# Design review: a minibinder against ribonuclease VapC

The surface that this binder covered on the bacterial ribonuclease VapC combined exposed backbone, acidic side chains and nonpolar patches, spread over strands, loops and neighbouring helices. Every structure and binding outcome here came from prediction, and none was measured.

Target sequence: MIVLDTHAWIWWLSDPDQLSRPARTYIDNVLSESAPVYISSISTWEVAMLVEKGRLELTIDVEDWLAHSEAIDAIEFIPVSNHLALRSVQLPGPFHPDPADRLIVATARYLGLPLITRDSKMHDYPHVQTIW

Starting binder, 86 residues: MDAVLYVFPNETRAVRELFKRHAATKERLLEQSLRDMEANEGDPEAQAAIRARHLRQRRVAQAATERLVRRTRARDRRRGIPPGSD

The predicted pose of the binder on its target:
Amino acid sequence: MIVLDTHAWIWWLSDPDQLSRPARTYIDNVLSESAPVYISSISTWEVAMLVEKGRLELTIDVEDWLAHSEAIDAIEFIPVSNHLALRSVQLPGPFHPDPADRLIVATARYLGLPLITRDSKMHDYPHVQTIW
Amino acid sequence: MDAVLYVFPNETRAVRELFKRHAATKERLLEQSLRDMEANEGDPEAQAAIRARHLRQRRVAQAATERLVRRTRARDRRRGIPPGSD
Repeated sequence: MIVLDTHAWIWWLSDPDQLSRPARTYIDNVLSESAPVYISSISTWEVAMLVEKGRLELTIDVEDWLAHSEAIDAIEFIPVSNHLALRSVQLPGPFHPDPADRLIVATARYLGLPLITRDSKMHDYPHVQTIW
Repeated sequence: MDAVLYVFPNETRAVRELFKRHAATKERLLEQSLRDMEANEGDPEAQAAIRARHLRQRRVAQAATERLVRRTRARDRRRGIPPGSD
């Protein structure tokens, strides 16, 4: 089982050459075991926001892009519960204040799973296992 | 993008219903796992067992759906019901 951050999700679906070899290998192993790939619903908000602001260009409408993800059996979306929202503020030690990054890290910690991310701030955070 | 299992528009109504039931089963299993994980916060051994149980339940549900899809597709072929029909 694995959690993807927002950009890892985008690259996996739309530009897999941007994934590191370890990240791609880990995802392929998860799929080969029929295990879930988890994505926080906050990542859906981030994709929509990036497209709205013109900072992400998809080859199809964002609604169709999301429907494509929802049709993948291996993908399961983790809702932003009150519990996760609270834990995202309460993360141990110092961590970057961005709400989306905190919610994604809190989700990975809560599930006890590694996080696929290229972001050095997440890799430097000692309270989550990261893969890149 | 390659998916292991997802809804295909060119399936019979009977097969599409099996995929809808499978999606609902996945949602129920995930919700139960998340509730159990929350109830066991701070207990890493219990949380590891909950994750392992969720993975097993998910694999059983997937295998059961694949079996039913295979049987239903074979039945539809014997009855002359083409893919994409309603």

The binder's first helix ran from target D73 across I78 to Y110 and L111, and the loop after it reached target H83 and R87. Its second helix lay against target E33 to Y38 and E76, while its N-terminal loop approached target H68 and A71. Each design was built on the current lead, initially the starting binder, and compared with it.

## K to H at position 26

Binder K26, in the first helix, rested against target D73, forming a salt bridge with its side chain and a hydrogen bond to its backbone. The predicted verdict was reduced binding, and the mutation was dropped. H26 could not be placed reliably. Histidine is shorter than lysine and mostly neutral, so it probably made a poor partner for the aspartate.

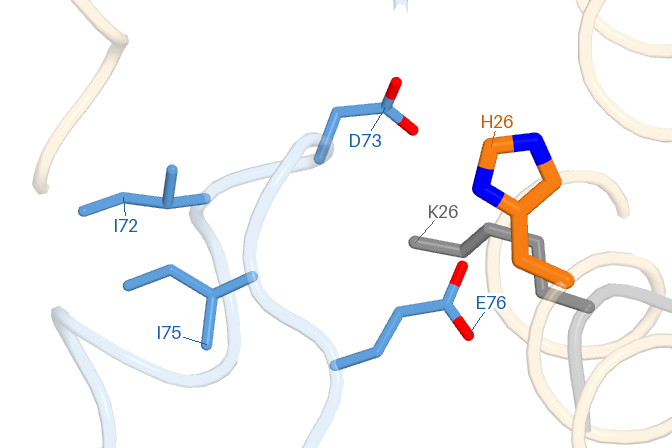
K to H at position 26, with the old side chain gray, the new one orange and target I72, D73, I75 and E76 blue. Each close-up shows one of several predicted models, with close polar atoms joined by dashes; the description keeps to bonds found in a majority of the models.

## K to H at position 26 and R to G at position 58

Binder K26 paired with target D73. Binder R58, in the second helix, touched target P36, formed a salt bridge with E76 and hydrogen-bonded to the S34 and D73 backbones. The double mutant was expected to bind far less avidly than the current lead and was set aside. Neither new residue had a dependable position. Glycine likely compounded the histidine's cost by removing a side chain and destabilizing the helix.

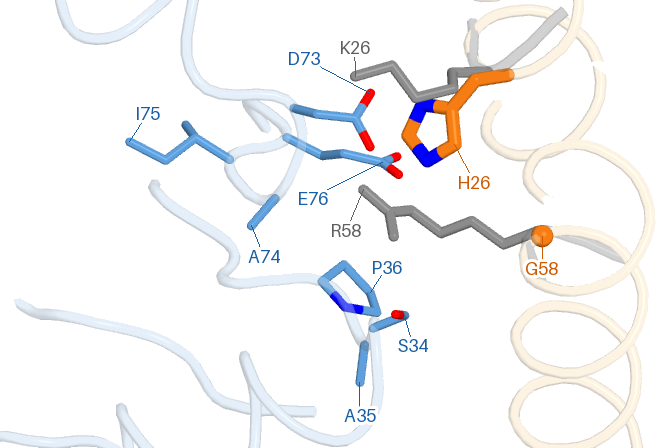
K to H at position 26 and R to G at position 58, laid onto the earlier pose near target P36, D73 and E76.

## L to H at position 55

Binder L55, in the second helix, sat against target A35. The variant's modelled hold was looser than the current lead's, so leucine stayed. The placement of H55 was uncertain, but a polar ring plausibly suited alanine's methyl group less well.

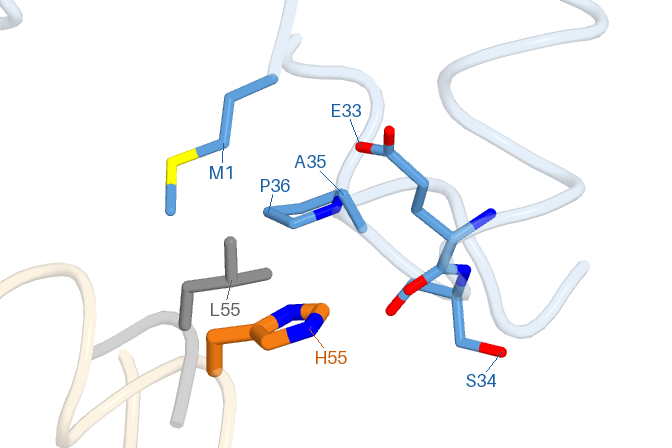
L to H at position 55, near target S34, A35 and P36.

## Y to I at position 6

Binder Y6, in the N-terminal loop, only grazed target A71. The prediction flagged a possible affinity loss, and the mutation was not kept. No reliable geometry emerged for I6, and tyrosine's faint contact did not explain the result.

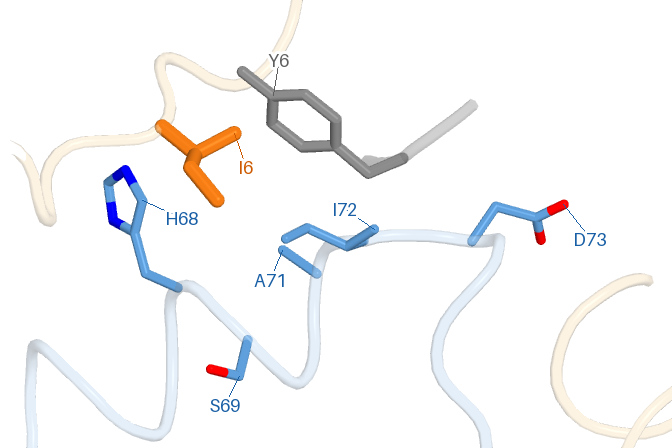
Y to I at position 6, laid onto the earlier pose near target H68, A71 and I72.

## Y to W at position 6 and R to N at position 58

Binder Y6 brushed target A71, while binder R58 engaged target S34, P36, D73 and E76. With both mutations applied, binding was predicted to persist about unchanged, and the current lead stood.

W6 found no lasting contact. N58 hydrogen-bonded to target E76, which also gained a salt bridge from binder K26 and a hydrogen bond from binder H54, although K26 stopped packing against target D73. This regrouping may have offset the missing arginine, but neither mutation was tested alone.

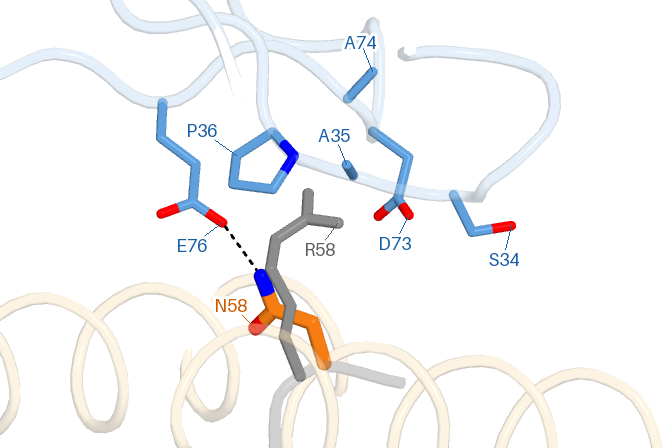
R to N at position 58, near target P36, D73 and E76.

## H to W at position 54

Binder H54, in the second helix, hydrogen-bonded to target Y38. The variant's computed binding was judged worse than the current lead's, and histidine was retained. W54 had no trustworthy placement; its larger ring may have been unable to reproduce histidine's polar contact in the space available.

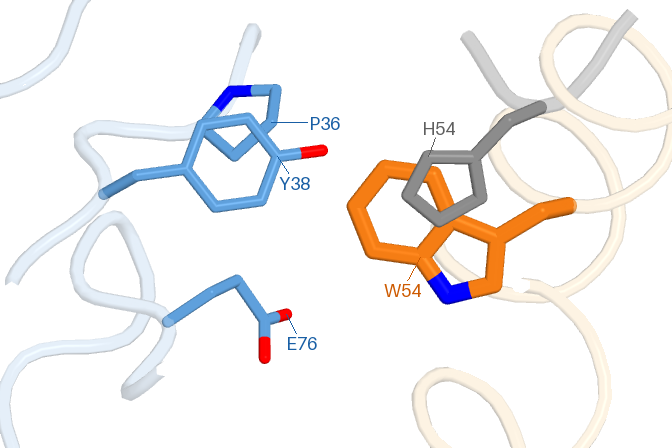
H to W at position 54, near target P36, Y38 and E76.

## L to Y at position 34

Binder L34, in the first helix, lay against target I78 and hydrogen-bonded through its backbone to target Y110. The computed verdict was reduced binding, so leucine remained. The contacts of Y34 could not be established. Tyrosine was perhaps too long, or too polar at its tip, for this nonpolar patch.

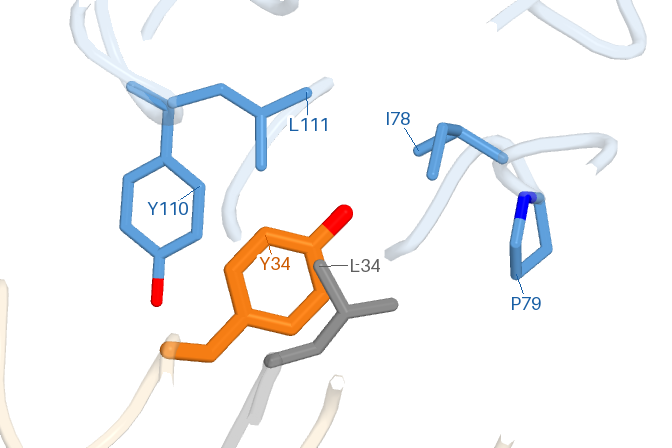
L to Y at position 34, near target I78, P79, Y110 and L111.

## R to F at position 58

Binder R58 lay across target P36, linking the S34 and D73 backbones with the charge of E76. The mutant was predicted to bind far more avidly than the current lead, and it took over that role.

F58 packed against target S34, A35, P36, A74 and E76. In the N-terminal loop, binder Y6 now met target I72, and binder V7 settled against target A71 with a hydrogen bond between their backbones. Covering proline and alanine with an aromatic ring was probably worth more than arginine's polar bonds, which compete with water. The added loop contacts may also have helped.

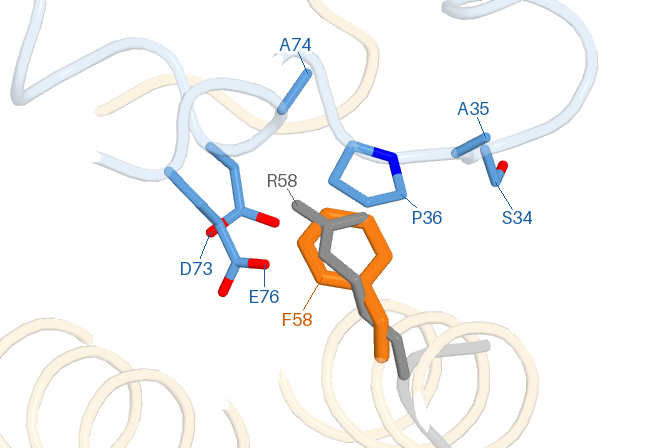
R to F at position 58, near target S34, A35, P36, A74 and E76.

## L to V at position 34

In the current lead, now carrying F58, binder L34 touched target P79 and kept its backbone bond to target Y110. The variant's predicted hold was far looser, and it was discarded.

V34 preserved that bond but leaned on target Y110 instead of P79. Binder K26 lost target E76 and binder E41 lost its bond to target H83, although binder V4 gained target L31. Valine probably lacked the reach, and it suits helices less well. Together with the tyrosine result, this suggested a narrow size preference.

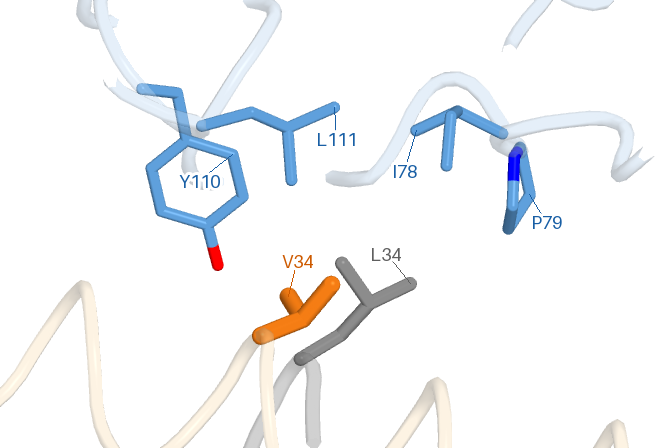
L to V at position 34, near target I78, P79 and Y110.

## E to S at position 41

Binder E41, in the loop between the helices, made a hydrogen bond to target H83 and a salt bridge with R87. The calculation flagged a possible large affinity loss, so glutamate stayed.

S41 scarcely reached target R87. Binder R51 gained packing against target L111, but binder Y6, K26 and E38 each lost packing. Short, neutral serine apparently could not anchor the loop to this basic patch.

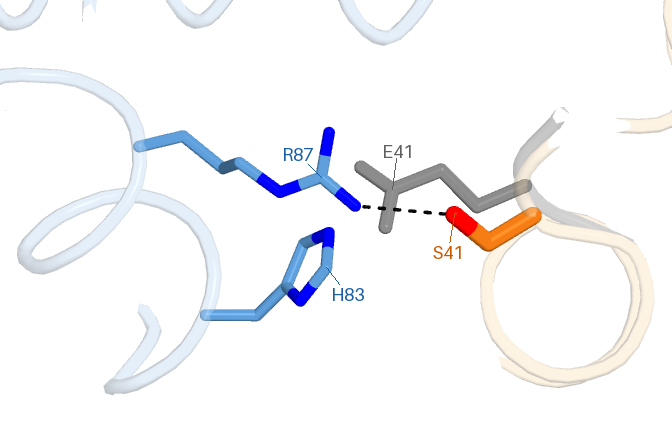
E to S at position 41, near target H83 and R87.

## K to M at position 26 and M to I at position 37

Binder K26 paired with target D73, touched E76 and bonded to the D73 and I75 backbones. Further along the helix, binder M37 covered target Y110 and L111. With both mutations, binding was expected to weaken greatly, and neither was kept.

The new residues could not be positioned with confidence. Methionine lacks lysine's charge and isoleucine lacks methionine's flexible reach, so either change could have been responsible.

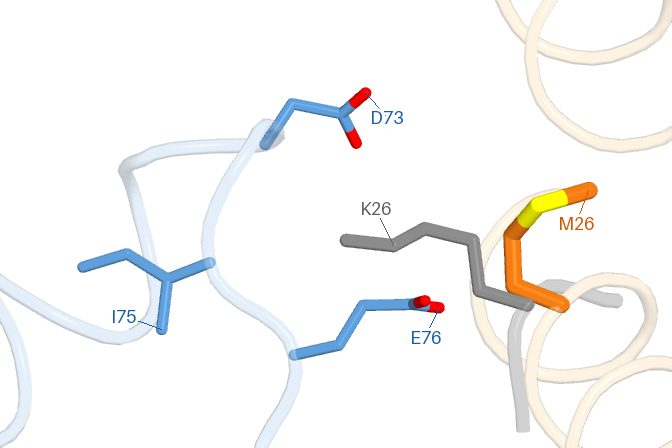
K to M at position 26, laid onto the earlier pose near target D73, I75 and E76.

## Y to R at position 6 and F to S at position 58

Binder Y6 rested on target A71 and I72, and binder F58 covered the patch around target P36. Predicted binding was judged far worse than that of the current lead, which stood.

R6 formed salt bridges with target E63 and D64, while S58 only skimmed target E76. Binder V7 and F8 found new packing, but V7 lost its backbone bond to target A71. Removing the ring at position 58 was a plausible cause, though the rearranged loop could also have contributed.

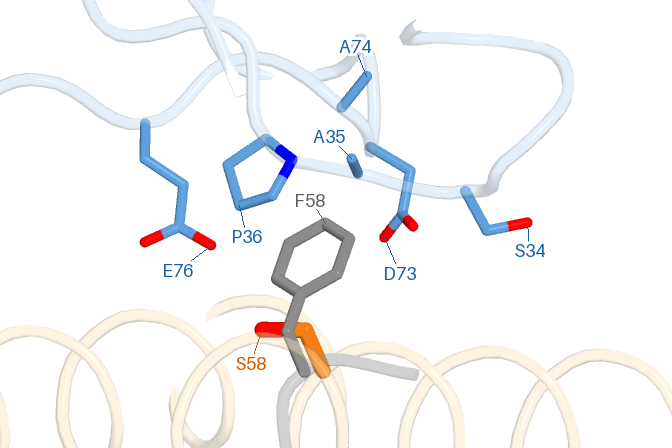
F to S at position 58, near target P36, A74 and E76.

## H to I at position 54

In the current lead, binder H54 hydrogen-bonded to target E76. The modelled verdict was sharply reduced binding, and the mutation was dropped. Where I54 would sit remained unclear. Its side chain cannot form hydrogen bonds, and the earlier tryptophan result also fitted a preference for a compact polar residue.

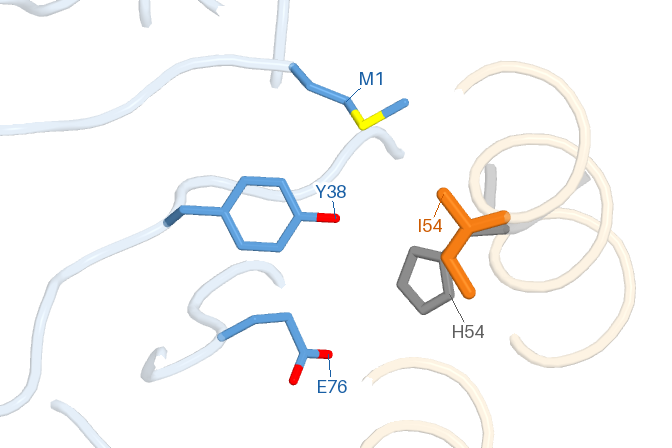
H to I at position 54, near target M1, Y38 and E76.

## E to W at position 38 and H to L at position 54

Binder E38, late in the first helix, lay against target H83 and Y110, with its backbone bonded to the latter. Binder H54 bonded to target E76. The mutant was expected to bind far less avidly than the current lead and went no further.

Neither replacement was reliably placed. Tryptophan may have crowded the target's rings, and leucine could not supply histidine's hydrogen bond, but their effects were not separated.

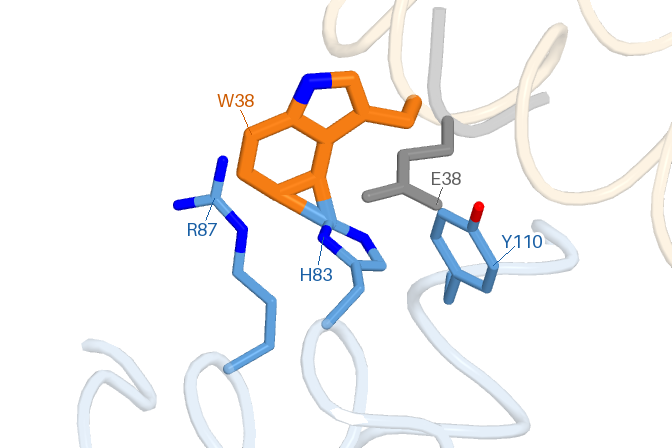
E to W at position 38, near target H83, R87 and Y110.

## L to V at position 5 and E to L at position 38

Binder L5 packed against target D73, their backbones hydrogen-bonded, while binder E38 met target H83 and Y110. Against the current lead, the variant's computed hold was far looser, and both mutations were left behind.

The binder shifted on the target. V5 met target T59, and L38 kept the H83 contact and the backbone bond to Y110. Binder Y6 lost target A71 and I72, and binder V7 lost its backbone bond to A71. Displacement of the N-terminal loop probably mattered, whichever mutation caused it.

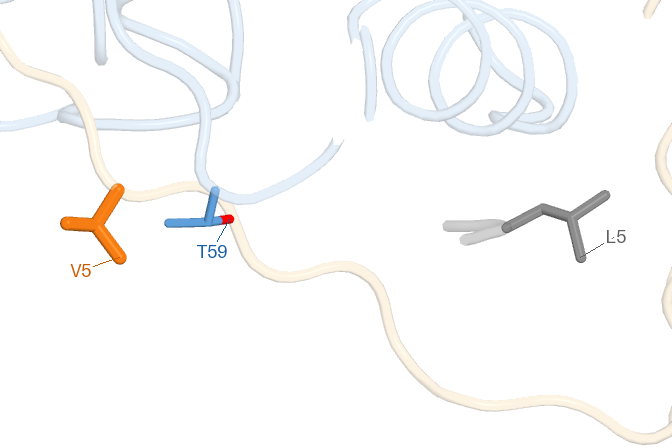
L to V at position 5, near target T59, with the old binder laid onto the new pose.

## D to S at position 2 and V to A at position 7

Binder D2 had no persistent target contact, while binder V7 touched target A71 and shared a backbone hydrogen bond with it. The prediction flagged a possible affinity gain, and this design became the current lead.

S2 likewise found no stable partner, and A7 kept valine's interactions, so the contacts did not explain the gain. Less negative charge or less bulk might have helped the loop settle, but neither mutation could be credited alone.

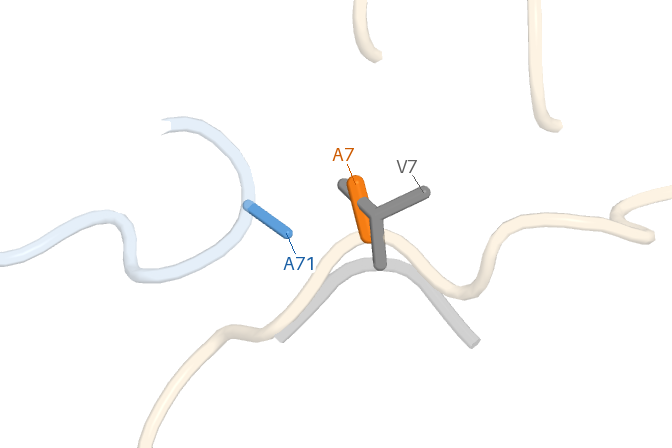
V to A at position 7, near target A71.

## Q to M at position 47

Binder Q47, in the second helix, made only glancing contact with target Y110. With methionine in place, binding was predicted to remain about the same, and the current lead was retained.

M47 stayed just as peripheral. Binder E41 and Q62 gained contacts with target Y110 and S34, respectively, while binder E38 and R51 lost packing against target Y110 and L113. These exchanges may have cancelled out.

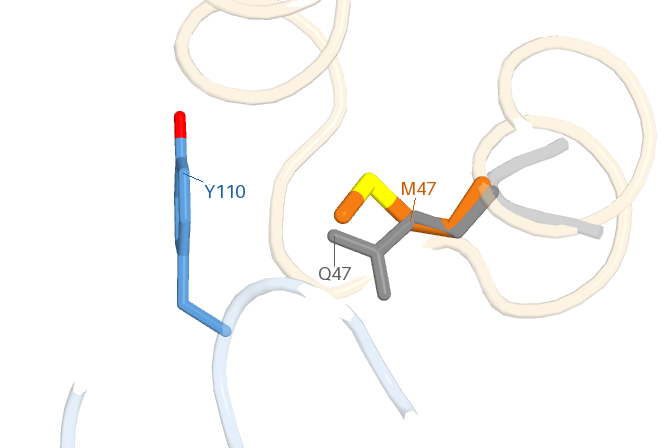
Q to M at position 47, near target Y110.

## The final design and what the predictions favored

The best design carried D to S at position 2, V to A at position 7 and R to F at position 58. It was predicted to bind far better than the starting binder, with a confidently modelled interface.

Final sequence: MSAVLYAFPNETRAVRELFKRHAATKERLLEQSLRDMEANEGDPEAQAAIRARHLRQFRVAQAATERLVRRTRARDRRRGIPPGSD

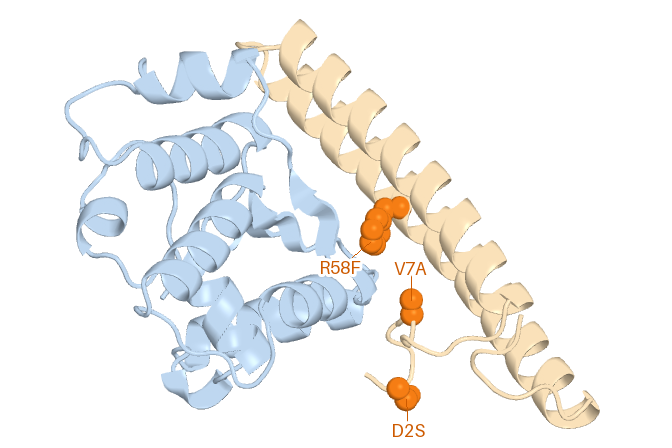
The final complex, with the target pale blue, the binder pale orange and side chains that differ from the start as orange spheres.

The predictions most clearly favored phenylalanine at binder position 58, spread over target P36 and its neighbours. They also favored leucine at position 34, against target I78, P79 and Y110, over both valine and tyrosine, and leucine over histidine at position 55 beside target A35. Binder L30 and M37 added nonpolar packing, though neither was tested alone.

Around that packing, the preferred polar residues were lysine at position 26 for target D73, glutamate at position 41 for target H83 and R87, and histidine at position 54 for target E76. The best designs also laid the backbone of binder positions 5 to 7 along target A71 to D73, with tyrosine at position 6.

The predictions argued against neutralizing positions 26 or 41, putting bulky or nonpolar residues at position 54, and displacing the N-terminal loop. Nonpolar replacements for binder E38 also fared poorly, but appeared only alongside other mutations.